# Nanobody variants against HypD

The target is the hydrogenase maturation factor HypD from Rhodobacter capsulatus.

Target sequence: MKFASEFRDPALAKGLLAEIARLADQIGATAEKPVHIMEICGGHTHSIFRYGLDKLIHPGIEFIHGPGCPVCVLPRARVDECIEIAGRPEVIFCTFGDAMRVPGSKLSLMQAKAAGADIRMVYSPLDALELARRNPGREVVFFGLGFETTTPSTALAIQQAAREGLANFSVFCNHITVPEPIRALLDDPYMRLDGFIGPGHVSMVIGIHPYDFIAEDYGKPLVVAGFEPTDLLQSVLMVLRQISQGRAAIENQYARVVPEHGNRVSLAAIADVYERRPSFEWRGLGEIDASGLRIRAAYRAHDAEEKFGVGYAGQRAAVEEAEGCACGAVMTGRMKPVACAQFGKGCTPEMPLGALMVSSEGACAAYWQYGGARAAE

Starting nanobody, numbered sequentially rather than by an antibody scheme: EVQLVESGGRLVRTGGSLRLSCAASGFKFSWMGMGWFRQAPGKEREVVASINFHGSQTYHADFVKGRFTISRDNAKNTVYLQMNSLKPEDTAVYYCAKDFFSNNSGPFDRWGQGTQVTVSS

All structures and binding effects described here are predictions, not measurements.

## The CDR3 loop and CDR1 position 32

Problem: What happens when F100E replaces an aromatic ring in the binder's CDR3 with an acid?

Solution: The variant is far inferior to the starting design by the score. F100 rests against target I270, A271, R276 and L293 and makes a backbone hydrogen bond to R276. With glutamate, no reliable binding pose is predicted, which suggests that this largely nonpolar patch needs a hydrophobic partner despite its arginine. F100 stays.

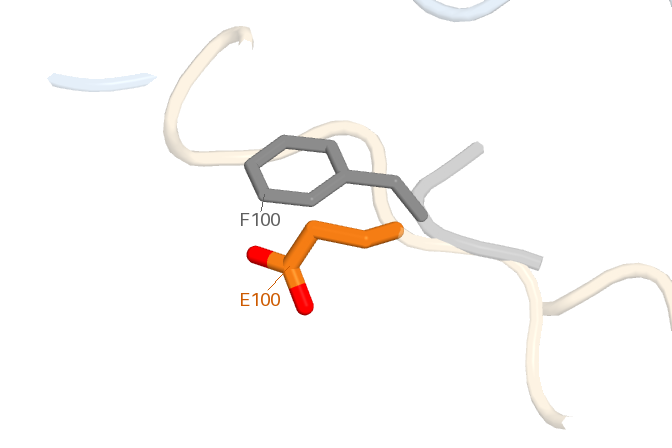
F100E, with the old binder laid onto the new pose, the old side chain gray and the new one orange; target residues, blue in close-ups, are too distant to appear here. Each close-up shows one of several predicted models, with close polar atoms joined by dashes; the text goes by what most predictions agree on, which may be fewer bonds.

Problem: How does N103T, also in CDR3, compare with the starting design?

Solution: The predicted effect is positive, and N103T is carried forward. Asparagine only grazes target H209, whereas threonine sits against both H209 and P210. Its branched, methyl-bearing side chain probably fits these rings better. The gain comes even though binder H54 loses its packing against target E216.

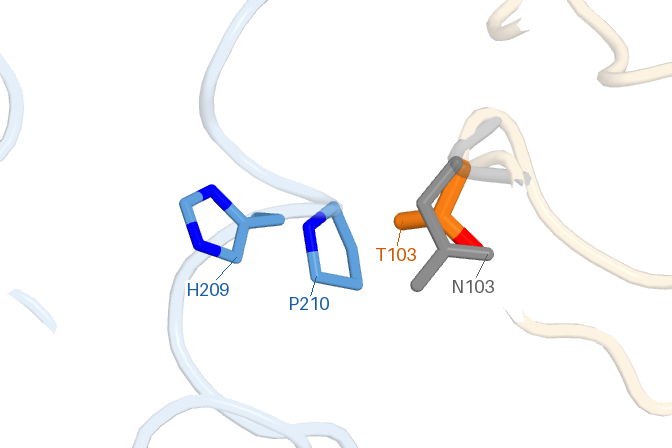
N103T beside target H209 and P210.

Problem: What does M32E + F101L, spanning CDR1 and CDR3, do to the best design so far?

Solution: The score is essentially unchanged, and neither edit is kept. Binder position 32 trades packing against target R276 for a salt bridge with it, while L101 touches target I270 in place of I206 and L267. Binder F100 loses its contacts with target R276 and L293, but F100, S102 and T103 each gain packing elsewhere. These gains and losses may cancel.

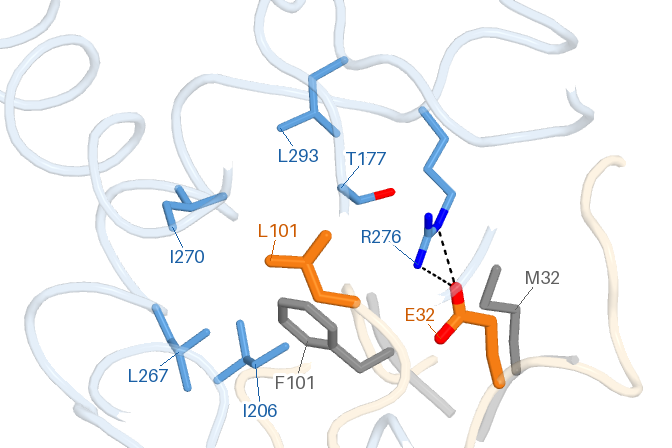
M32E + F101L among target residues including I206, L267, I270 and R276.

Problem: How does the design respond to S102E in CDR3?

Solution: The predicted effect is strongly negative, so serine remains. S102 lightly brushes target H209 and P210, and the glutamate variant cannot be placed with confidence. A longer, charged side chain may be hard to accommodate here.

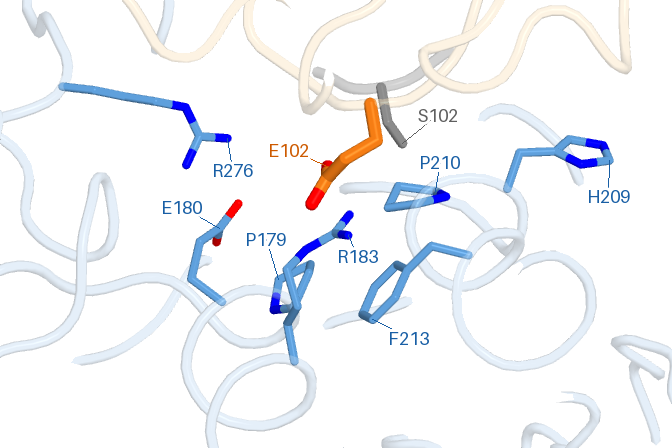
S102E with nearby target residues, including E180, R183, H209 and P210.

Problem: What follows from F108M, which swaps a CDR3 ring for a flexible nonpolar chain?

Solution: By the score, this variant is far inferior and is dropped. F108 has no lasting contact with the target, yet methionine leaves the predicted pose uncertain. The contacts do not explain this; the ring may support the loop from within the nanobody.

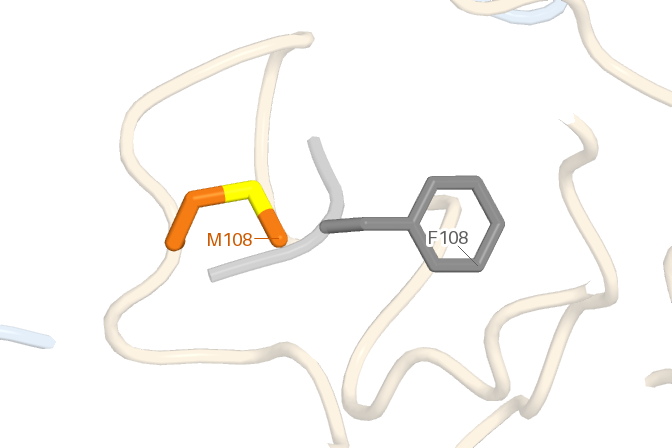
F108M, with the old binder laid onto the new pose and no target residue near enough to draw.

Problem: G106S adds a small side chain to CDR3. How does it fare?

Solution: It has a large negative predicted effect, and glycine is retained. G106 makes no consistent target contact, and the serine variant has no dependable pose. Again the contacts offer no explanation, though the loop may need a backbone shape that glycine adopts more easily.

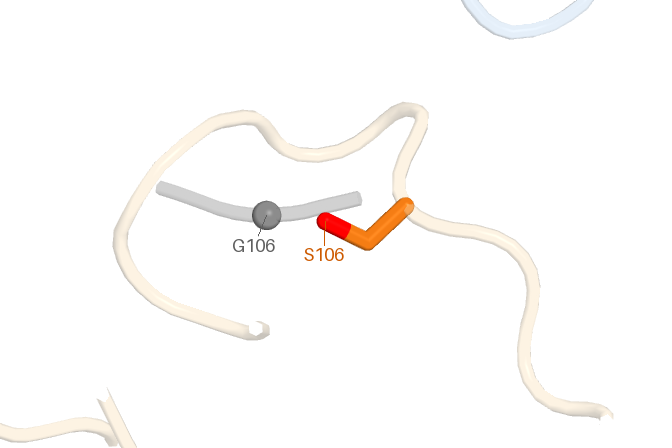
G106S, with the old binder overlaid on the new pose and no target residue within drawing range.

## The CDR1 and CDR2 contacts

Problem: What is the effect of M32Y + S56K, in CDR1 and CDR2 respectively?

Solution: The pair is superior by the score and joins N103T in the best design so far. Tyrosine keeps methionine's packing against target R276 and adds a hydrogen bond to target E180, as suits a ring with a polar tip. Binder position 56 gives up a hydrogen bond to target E216 and now scarcely reaches it.

Elsewhere, binder H54 regains packing against target E216, and binder F101 gains target P210. On the other side, binder F100 loses target A271, binder D109 loses its salt bridge to target R296, and binder K98 comes near the like-charged target R276. Y32 is a plausible contributor, but neither edit is tested alone.

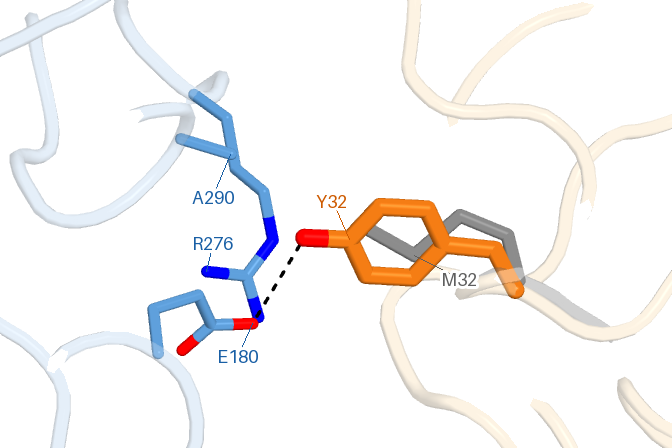
M32Y with target E180, R276 and A290.

Problem: How does Y32H + H54R, in the same two loops, compare?

Solution: It is far inferior by the score, and both edits are discarded. H32 loses tyrosine's hydrogen bond to target E180 and hardly meets R276. R54 replaces histidine's hydrogen bonds to target E216 and D217 with a salt bridge to D217, but also lies near the positive target R183. Binder K28 loses its salt bridge to target D289 as well. Weaker CDR1 contacts and charge repulsion could both matter.

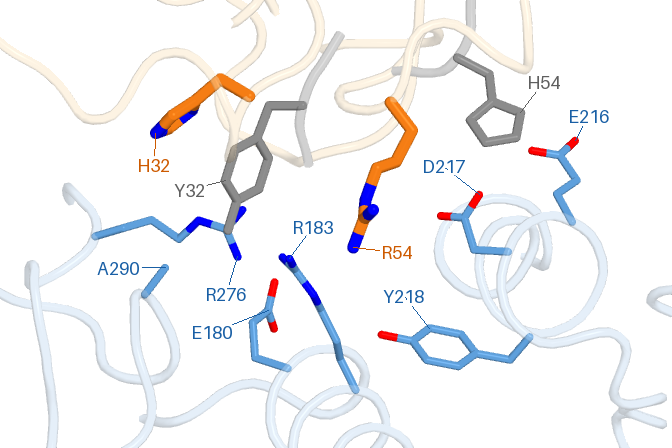
Y32H + H54R among target residues including E180, R183, E216, D217 and R276.

Problem: What does W31D do in CDR1?

Solution: The predicted effect is strongly negative, so W31 stays. Tryptophan lies across target E180, R183, D289 and A290, whereas aspartate yields no trustworthy pose. It probably offers too little surface while bringing negative charge close to two target acids.

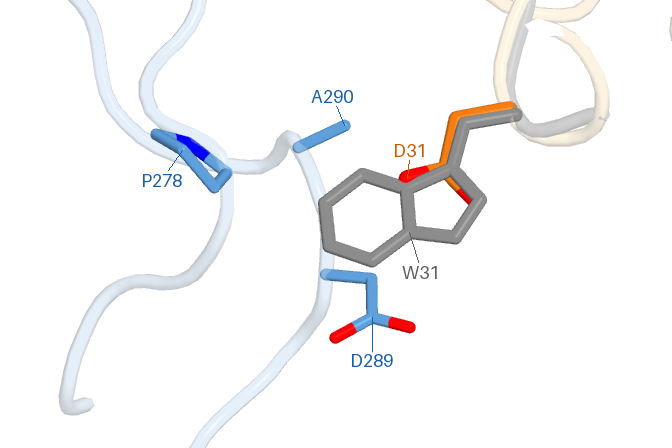
W31D, with the old binder laid onto the new pose, near target P278, D289 and A290.

Problem: And what does the aromatic replacement W31Y do at that position?

Solution: This variant is also far inferior by the score and is set aside. Of tryptophan's target partners, tyrosine retains only R183. Binder K28 and Y32 also lose their packing against target D289 and R276, respectively, and new contacts in the other loops do not compensate. The breadth of the tryptophan ring seems to matter, beyond aromatic character alone.

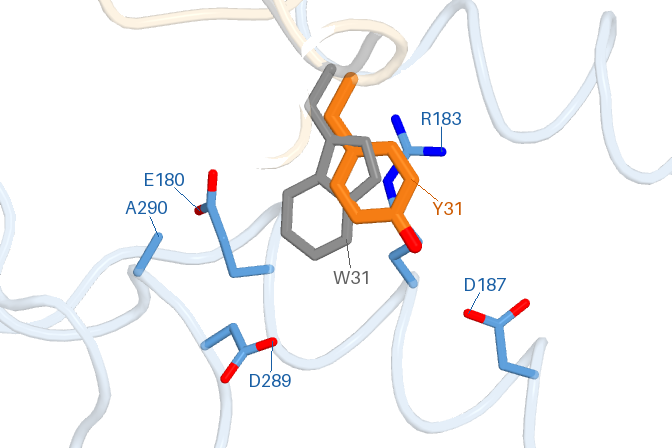
W31Y with target E180, R183, D187, D289 and A290.

Problem: Where does Y32E, at the next CDR1 position, rank against the best design so far?

Solution: It is inferior by the score, and tyrosine is kept. Glutamate forms a salt bridge with target R276 but gives up the packing there and the hydrogen bond to E180. Binder W31 loses target E180 too, and binder H54 loses target E216. A charge pair appears to be worth less here than tyrosine's combination of contacts.

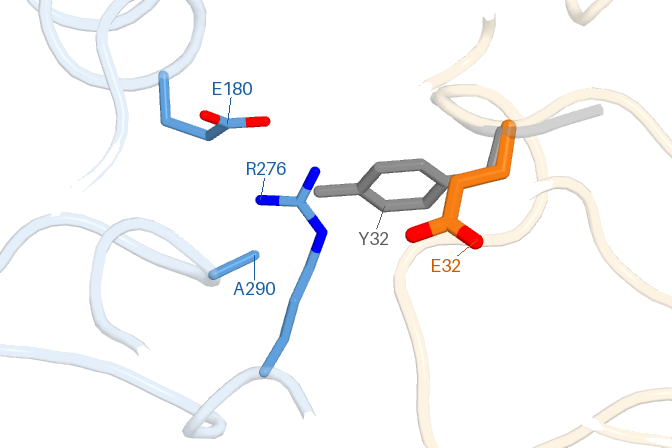
Y32E beside target E180, R276 and A290.

## Contacts across the three loops

Problem: What comes of F53H + F101Y, which puts more polar rings into CDR2 and CDR3?

Solution: The predicted effect is positive, and both edits are carried forward. F53 lies against target D212 and F213; H53 keeps F213 and exchanges D212 for D217, to which it hydrogen bonds. Y101 retains phenylalanine's contacts with target I206 and P210, trades L267 for P179, and hydrogen bonds to E148. Each ring thus keeps some packing while engaging a target acid, a likely benefit, although their separate contributions are unknown.

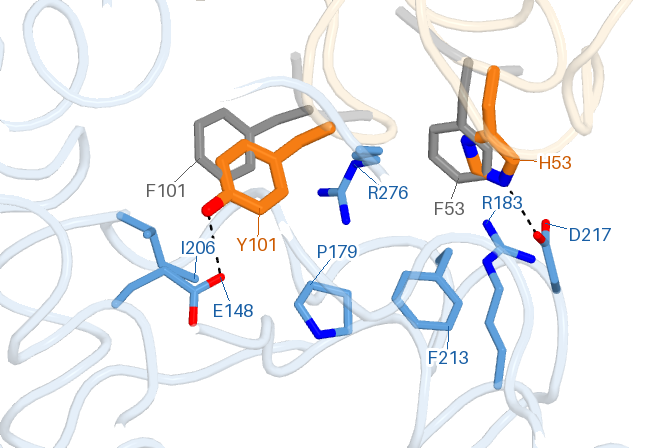
F53H + F101Y among target residues including E148, P179, I206, F213 and D217.

Problem: How does H54K in CDR2 affect the design?

Solution: The predicted effect is about neutral, so H54 remains. Histidine touches and hydrogen bonds to target E216, while lysine instead forms a salt bridge with target D217. Binder F100 and S105 gain contacts, and binder K28 loses its packing against target D289. One polar arrangement seems roughly as good as the other.

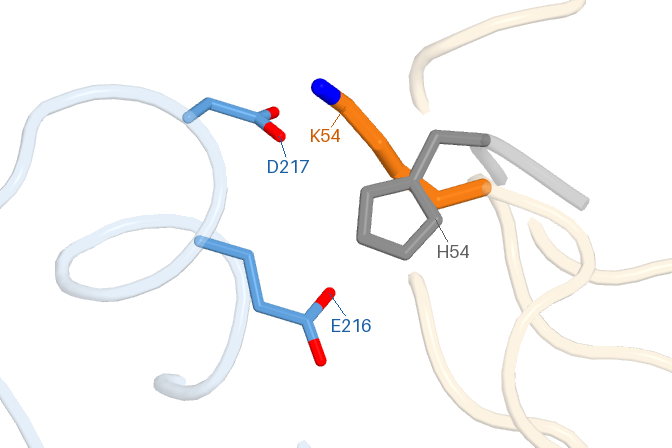
H54K next to target E216 and D217.

Problem: What is the result of W31E + D109K, in CDR1 and CDR3?

Solution: The variant is far inferior by the score and is not adopted. W31 covers target E180, R183 and D289, and D109 makes a backbone hydrogen bond to target R296. After the edits, the binder has no reliable predicted placement. Removing tryptophan may be enough, given the other variants at position 31, but lysine could also repel R296.

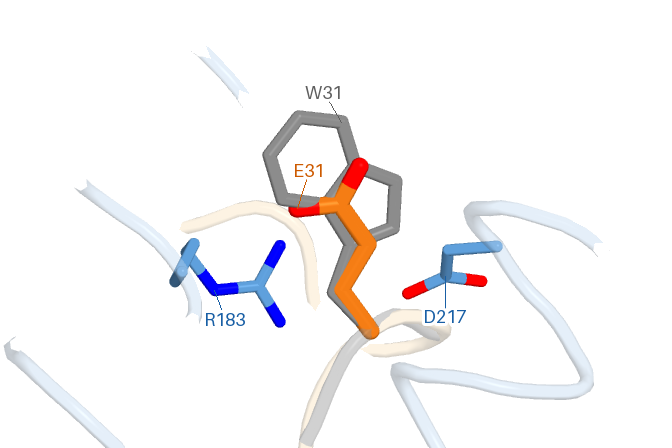
W31E, with the old binder laid onto the new pose, near target R183 and D217.

## The whole interface

The best design overall carries M32Y + F53H + S56K + F101Y + N103T. It is far superior to the start by the score, and its interface is predicted with confidence.

Final sequence: EVQLVESGGRLVRTGGSLRLSCAASGFKFSWYGMGWFRQAPGKEREVVASINHHGKQTYHADFVKGRFTISRDNAKNTVYLQMNSLKPEDTAVYYCAKDFYSTNSGPFDRWGQGTQVTVSS

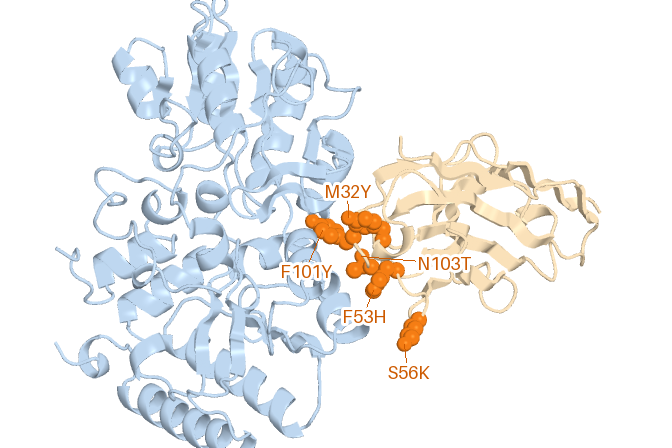
The final complex, with the target pale blue, the binder pale orange and side chains that differ from the start as orange spheres.

The predictions favor a binder built around two large rings: W31 against target E180, R183 and D289, and F100 against target I270, R276 and L293. Around them, they favor side chains that both pack and hydrogen bond to target acids: binder Y32 to E180, H53 to D217 and Y101 to E148, each introduced as part of a pair of edits. Threonine suits binder position 103 beside target H209 and P210, and position 54 accepts histidine or lysine. Binder K28 and R110 form salt bridges with target D289 and E275, though no variant tests them directly.

The predictions argue against replacing W31, even with tyrosine, and against acids at binder positions 31, 100 and 102 or in place of Y32. They also favor leaving G106 and F108 alone, although neither steadily touches HypD.